Engineer: The binder covers a mostly helical surface, with a few loop residues at its edges, on a bacterial DUF4406 domain-containing protein.

The target sequence is MTTERTIYISLPISGRDPEEARQEADSVKHALSRQGYRPVSPFDICHGKHPQYADYICNDLRALADCDAIFMCQGWNASRGCRIEHKFAEEFGKRIIYQQAEE

The starting nanobody is QVQLQESGGGLVQPGGSLRLSCAASGSIRGFFLLGWYRQDPGKGRELVALIIFGDDRVYAGSVKGRFTISRDNAKNTVYLEMSSLKPEDTAVYYCNADRLSRGGRAQQFWGQGTQVTVSS

Here is the predicted structure of the unmutated complex.
């Protein structure tokens, strides 16, 4: 058993250009890695062939459950998927970190 | 260790109904995922229905409107109500449940499966 600072990236994806979302997730991964975390991006998670919403939410929650913390990206509160992940972290005691606005 | 036991499978005519049960050996209140999967001969296992913590229900498109997942916390049991059954629903149905271990990691539990056969 390893003791690591794993962190799940909660990023709005639905309704966005997939390449834009992936680039944002990659930027967040880089920043978190520099802070000593082991980041888990939703784009790193295998959902099988022809995934449906149920597959995404199931596998993403399993990945989050296996992490120490969650990182809430800007815009999370308007995203249904991110709100579910946030509520999971609250209910099941994951450390919650919020992306700071650029100012 | 939690054990899951499925029951309620069997042979049914097209258009028929069945209720599958999944009895857990312990409380299901702490599980963050409760679900049913199925495996067709010659195919991989696919997710059929899911209860997410907070009692949200999510279904595969192929069963939406025909199947209903539910749970009874007092009996530590998860159900799958299947109606308007089609030959394509023929499969072994598996119960699945996930919780957090004491160490904060996901634990998955699976039943042994129950056969559902839809044929005339």
């Amino acid at each position: 058993m390893t003791t690591e600072r794993t962190i799940y990236i909660s990023l709005p994806i639905s309704g966005r250009d997939p390449e834009e979302a992936r680039q944002e997730a990659d930027s967040v991964k880089h920043a978190l890695s520099r802070q000593g975390y082991r980041p888990v991006s939703p784009f790193d998670i295998c959902h099988g062939k022809h995934p449906q919403y149920a597959d995404y939410i199931c596998n993403d929650l399993r990945a989050l459950a296996d992490c120490d913390a969650i990182f809430m990206c800007q815009g999370w509160n308007a995203s249904r998927g991110c709100r579910i992940e946030h509520k999971f972290a609250e209910e099941f005691g994951k450390r919650i970190i919020y992306q700071q606005a650029e100012e | 260790q939690v054990q899951l036991q499925e029951s309620g499978g069997g042979l049914v005519q097209p258009g028929g109904s069945l209720r599958l049960s999944c009895a857990a050996s312990g409380s299901i209140r702490g599980f963050f995922l409760l679900g049913w999967y199925r495996q067709d001969p010659g195919k991989g296992r696919e997710l059929v229905a899911l209860i997410i913590f907070g009692d949200d229900r999510v279904y595969a498109g192929s069963v939406k409107g025909r199947f209903t997942i539910s749970r009874d916390n007092a009996k530590n049991t998860v159900y799958l109500e299947m109606s308007s059954l089609k030959p394509e629903d023929t499969a072994v149905y598996y119960c699945n449940a996930d919780r957090l271990s004491r160490g904060g990691r996901a634990q998955q539990f699976w039943g042994q499966g129950t056969q559902v056969t839809v044929s005339s």

What does that surface offer?

Analyst: It has a hydrophobic patch made of Leu61, Ile84, Phe88 and Phe92, with Cys58 and the charged Arg62 alongside. The nanobody meets it with all three CDR loops and some framework. Numbering runs sequentially along each chain, without an antibody scheme. All the structures and binding effects here come from computation, and none is measured.

Engineer: What does the swap L33I do in the binder's CDR1?

Analyst: Predicted affinity decreases. Leu33 lies against the target's Cys58 and Arg62, whereas isoleucine keeps only Cys58. Branching closer to the backbone probably leaves it the wrong shape to reach both.

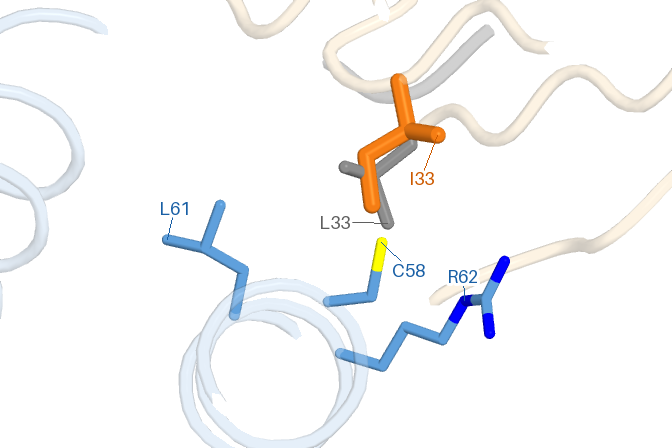
L33I beside the target's Cys58, Leu61 and Arg62, with the old side chain in gray, the new one in orange and target residues in blue. Throughout, dashed lines are the polar contacts of just the one model drawn; a bond that most other predictions lack is treated as absent in the text.

Engineer: How about L100K in CDR3?

Analyst: That variant is a far poorer predicted binder. Leu100 nestles against the target's Ala65, Phe92 and Lys94. Lysine still touches Phe92 and hydrogen-bonds to its backbone, but it gives up Ala65 and brings a positive charge near Lys94. Binder Phe53 also loses the target's Leu61, though binder Ile52 gains Ile84. Repulsion and weaker hydrophobic packing are the likely costs.

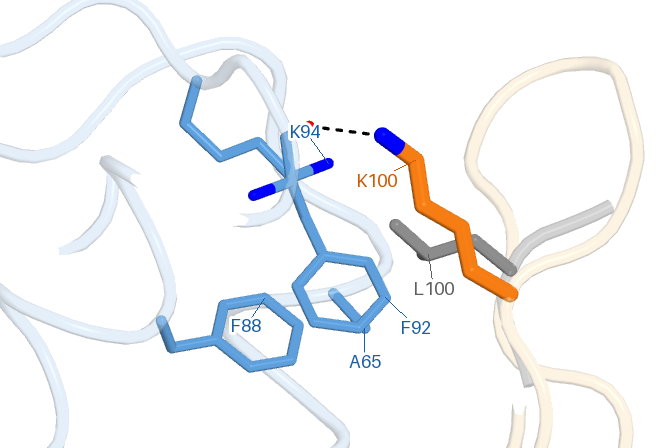
L100K with the target's Ala65, Phe88, Phe92 and Lys94.

Engineer: And D98E, in the same loop?

Analyst: It is predicted to impair binding severely. Either acid rests against the target's Arg62 and forms a salt bridge with it. With glutamate, however, binder Leu33 loses its contact with that arginine and binder Asn96 loses its hydrogen bond to it. The extra methylene seems to disturb the arrangement around Arg62.

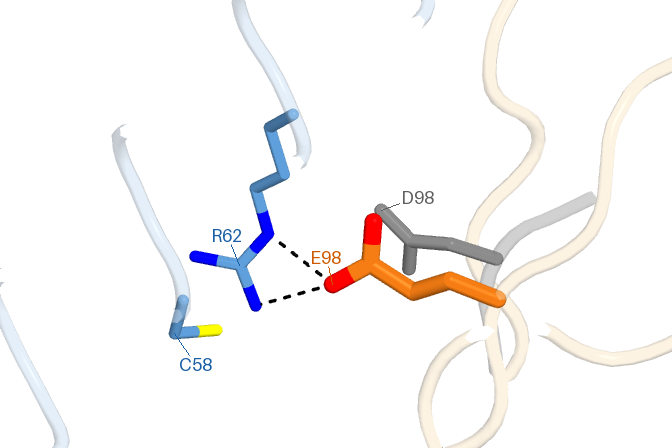
D98E with the target's Cys58 and Arg62.

Engineer: What happens with F53Y in CDR2?

Analyst: The calculation disfavors it. Binder Phe53 spreads across the target's Leu61, Ile84, Lys87, Phe88 and Phe92. Tyrosine keeps Lys87 and Phe92 and hydrogen-bonds to Glu91, but leaves Leu61, Ile84 and Phe88. The hydroxyl apparently draws the ring toward a polar partner at the expense of the hydrophobic patch.

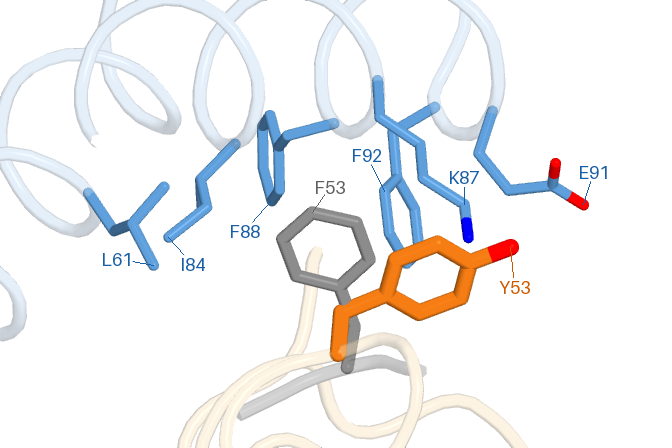
F53Y among the target's Leu61, Ile84, Lys87, Phe88, Glu91 and Phe92.

Engineer: What about D98A?

Analyst: Predicted affinity is essentially unchanged. Alanine only grazes the target's Arg62 and has no salt bridge, but binder Gln108 gains a hydrogen bond to the arginine, which may compensate. Binder Ile52 also shifts from the target's Ile57 to Leu61. Taken with glutamate, this suggests that fitting beside Arg62 matters more here than pairing with its charge.

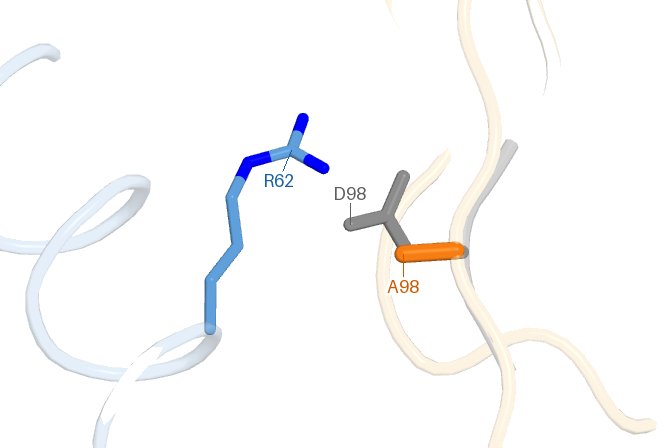
D98A beside the target's Arg62.

Engineer: How does L33V fare in CDR1?

Analyst: It is computed to be strongly unfavorable. Like isoleucine, valine keeps the target's Cys58 and loses Arg62. In addition, binder Phe32 lets go of the target's Phe92, and binder Phe53 of Leu61 and Ile84. Leucine may therefore help position the nearby rings, a job the shorter valine does poorly.

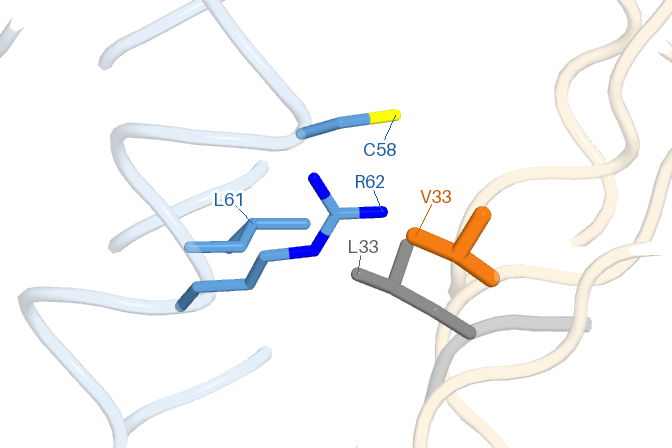
L33V with the target's Cys58, Leu61 and Arg62.

Engineer: Take V58D, in CDR2.

Analyst: This is a poorer predicted binder. Binder Val58 touches the target's Tyr53 and Ala54, and aspartate retains only Ala54. Although binder Ile52 picks up the target's Ile84, losing the tyrosine while placing an unpaired charge at the interface probably costs more.

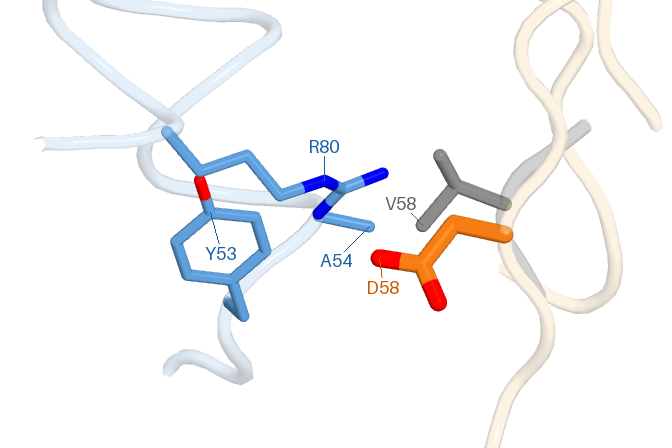
V58D with the target's Tyr53, Ala54 and Arg80.

Engineer: What does Q107E do in CDR3?

Analyst: The calculation is indifferent to it. Neither glutamine nor glutamate makes lasting contact with the target, so the added charge has little to act on. The starting design remains the baseline.

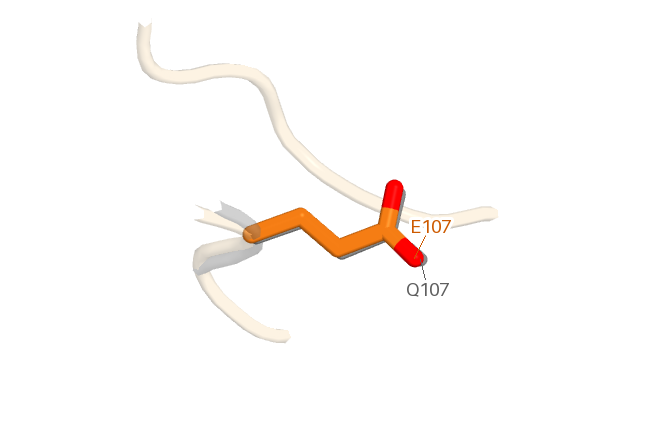
Q107E, with no target residue near enough to be drawn.

Engineer: And G104E, also in CDR3?

Analyst: Predicted binding stays about level. Binder Gly104 makes a backbone hydrogen bond to the target's Lys94, while glutamate settles on no partner. Meanwhile binder Leu100 gains the target's Phe88, and binder Arg105 forms a salt bridge with Asp66. These gains and the loss may offset one another.

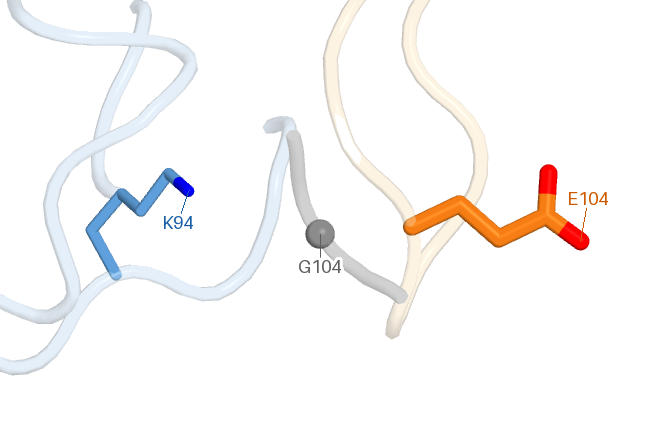
G104E near the target's Lys94.

Engineer: What about its neighbor, with R105F?

Analyst: There is no appreciable change in predicted affinity. Arginine and phenylalanine both merely brush the target's Ala65 and Asp66. With so little contact in this baseline, even a very different side chain seems to matter little.

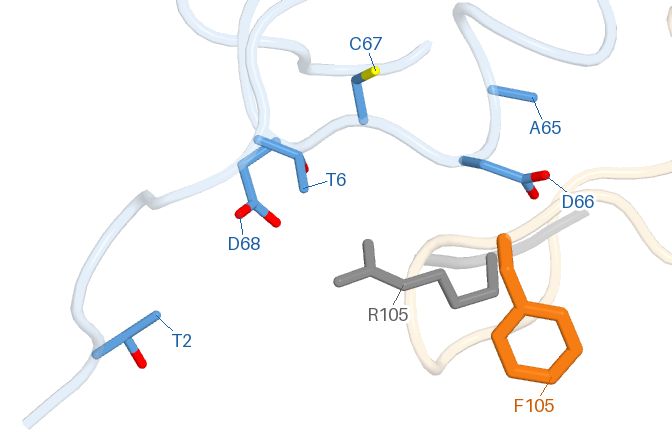
R105F with the target's Thr2, Thr6, Ala65, Asp66, Cys67 and Asp68.

Engineer: How does Q108W turn out, further along CDR3?

Analyst: It is predicted to impair binding. Binder Gln108 leans on the target's Arg62, but tryptophan finds no stable contact. Binder Leu33 also loses Arg62, and the backbone hydrogen bond from binder Gly61 to the target's Gln52 disappears. The bulky ring may unsettle how the nanobody sits.

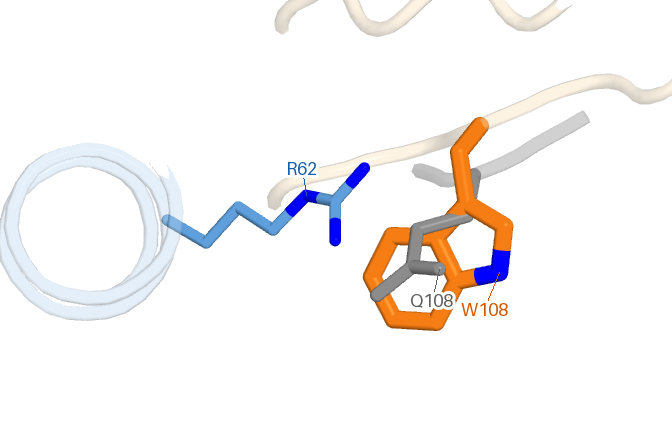
Q108W near the target's Arg62.

Engineer: What comes of V58E in CDR2?

Analyst: Predicted affinity increases, and this variant becomes the baseline. Glutamate preserves valine's contacts with the target's Tyr53 and Ala54 and adds a salt bridge to Arg80. Aspartate has the same charge but neither holds Tyr53 nor pairs with Arg80, so the longer reach appears to matter.

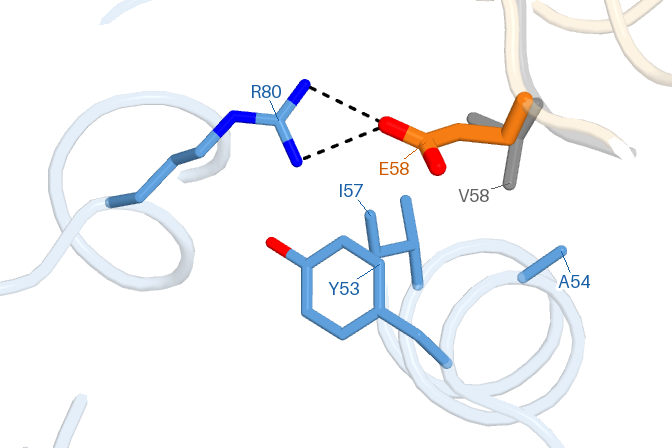
V58E with the target's Tyr53, Ala54, Ile57 and Arg80.

Engineer: On that baseline, what does A106N do in CDR3?

Analyst: The calculation favors it, so it joins V58E in the baseline. Binder Ala106 makes a backbone hydrogen bond to the target's Asp66. Asparagine keeps that bond and also rests against Ala65. A modestly larger side chain plausibly fills space beside the helix without disturbing the backbone.

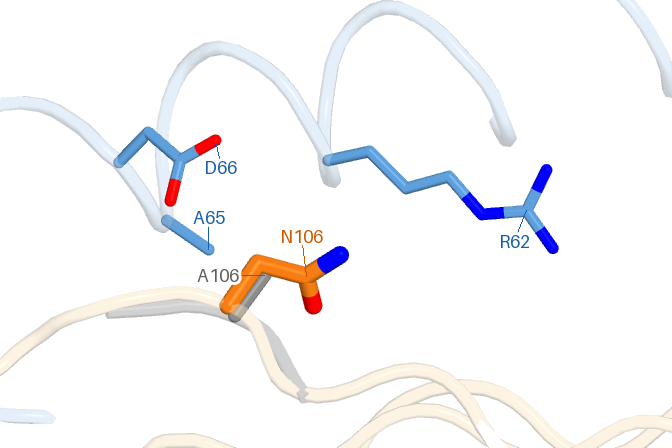
A106N with the target's Arg62, Ala65 and Asp66.

Engineer: And G54T in CDR2?

Analyst: It is a better predicted binder, and the swap is carried forward too. Binder Gly54 has no persistent target contact, and threonine only skims the target's Lys87, which hardly explains the gain. Elsewhere, binder Ile52 moves from the target's Ile57 onto Leu61 and Ile84, and binder Arg105 hydrogen-bonds to the backbone of Asp66. Threonine, being less flexible than glycine, may steady CDR2 over the hydrophobic patch.

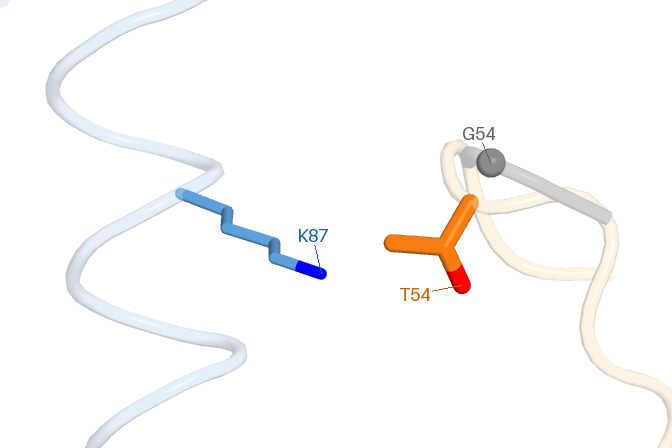
G54T near the target's Lys87.

Engineer: How about F32L in CDR1?

Analyst: Predicted affinity decreases against the updated baseline. Binder Phe32 spans the target's Leu61, Ala65, Phe88 and Phe92, while leucine reaches only Leu61 and Phe88. Binder Gln108 gains contact with the target's Arg62, but that apparently cannot make up for the broad ring.

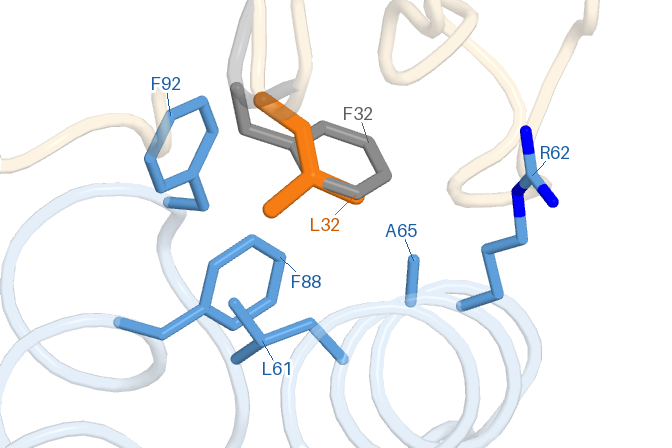
F32L with the target's Leu61, Arg62, Ala65, Phe88 and Phe92.

Engineer: What happens with E58Q in CDR2?

Analyst: It comes out about even in the calculation, and the baseline keeps glutamate. Glutamine holds the target's Tyr53 and Ala54 but loses the salt bridge to Arg80. That bridge therefore looks dispensable, and it may not be why glutamate outperforms valine. What glutamate and glutamine share is a longer, polar-tipped side chain that stays against Tyr53.

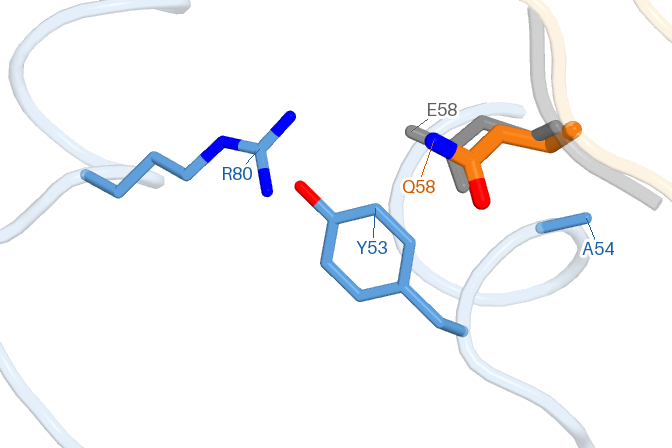
E58Q with the target's Tyr53, Ala54 and Arg80.

Engineer: And F53M, in the same loop?

Analyst: That swap is computed to be unfavorable. In this baseline, binder Phe53 touches the target's Leu61, Ile84, Lys87, Phe88, Glu91 and Phe92. Methionine keeps much of this but loses Leu61 and Glu91. Tyrosine also gives up Leu61, which suggests that a flat, wholly nonpolar ring fits this spot best.

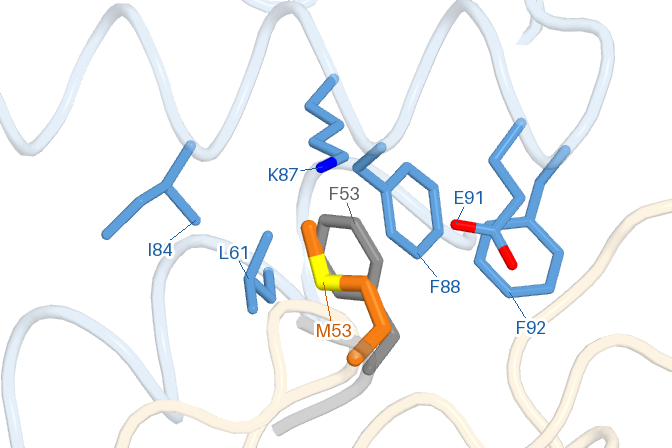
F53M among the target's Leu61, Ile84, Lys87, Phe88, Glu91 and Phe92.

Engineer: What does G104Y do in CDR3?

Analyst: Predicted affinity holds roughly steady, so glycine stays. Tyrosine keeps the backbone hydrogen bond to the target's Lys94, its ring adds no contact, and binder Leu100 slips off Lys94. As with glutamate, the side chain at this position seems to contribute little.

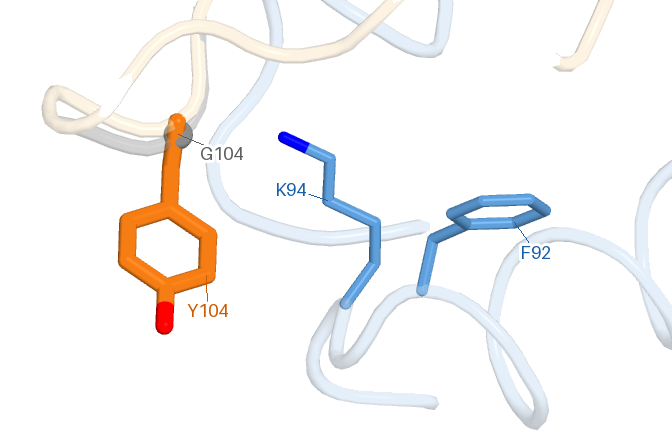
G104Y with the target's Phe92 and Lys94.

Engineer: Which design is best overall?

Analyst: The one carrying G54T/V58E/A106N. It is a far better predicted binder than the starting nanobody, and its interface is modelled with confidence.

Its sequence is QVQLQESGGGLVQPGGSLRLSCAASGSIRGFFLLGWYRQDPGKGRELVALIIFTDDREYAGSVKGRFTISRDNAKNTVYLEMSSLKPEDTAVYYCNADRLSRGGRNQQFWGQGTQVTVSS

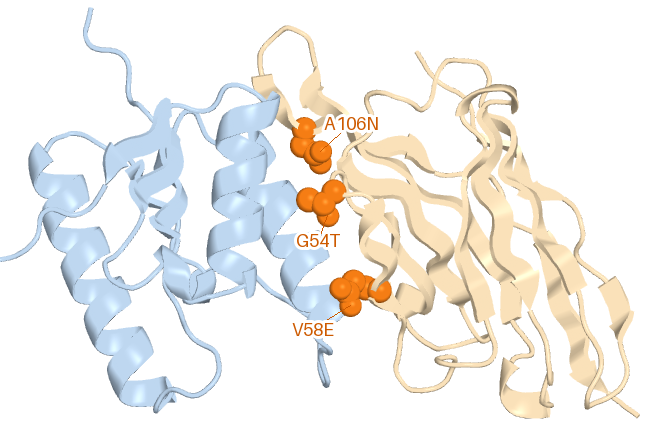
The whole final complex, with the target in pale blue, the binder in pale orange and the side chains that differ from the start as orange spheres.

Engineer: So what does this target want from a binder?

Analyst: The predictions favor thorough nonpolar coverage of the target's Leu61, Ile84, Phe88 and Phe92. On the binder, that means phenylalanine at 32 and 53, with Ile52 alongside and threonine preferred to glycine at 54. They also favor leucine at binder position 100, against the target's Ala65, Phe92 and Lys94.

Around the target's Arg62, they favor a close fit: leucine at binder position 33, a short side chain such as aspartate or alanine at 98, and hydrogen bonds from binder Tyr37 and Asn96, though those last residues are untested by any swap. At the edges, they favor glutamate or glutamine at binder position 58, against the target's Tyr53 and Ala54, and asparagine at 106, against Ala65 and Asp66. Binder positions 104, 105 and 107 tolerate the swaps tried.

The calculations argue against isoleucine or valine at binder position 33, leucine at 32, tyrosine or methionine at 53, aspartate at 58, glutamate at 98, lysine at 100 and tryptophan at 108. Across this surface, they favor preserving side-chain fit over gaining a hydrogen bond or keeping a salt bridge at its expense.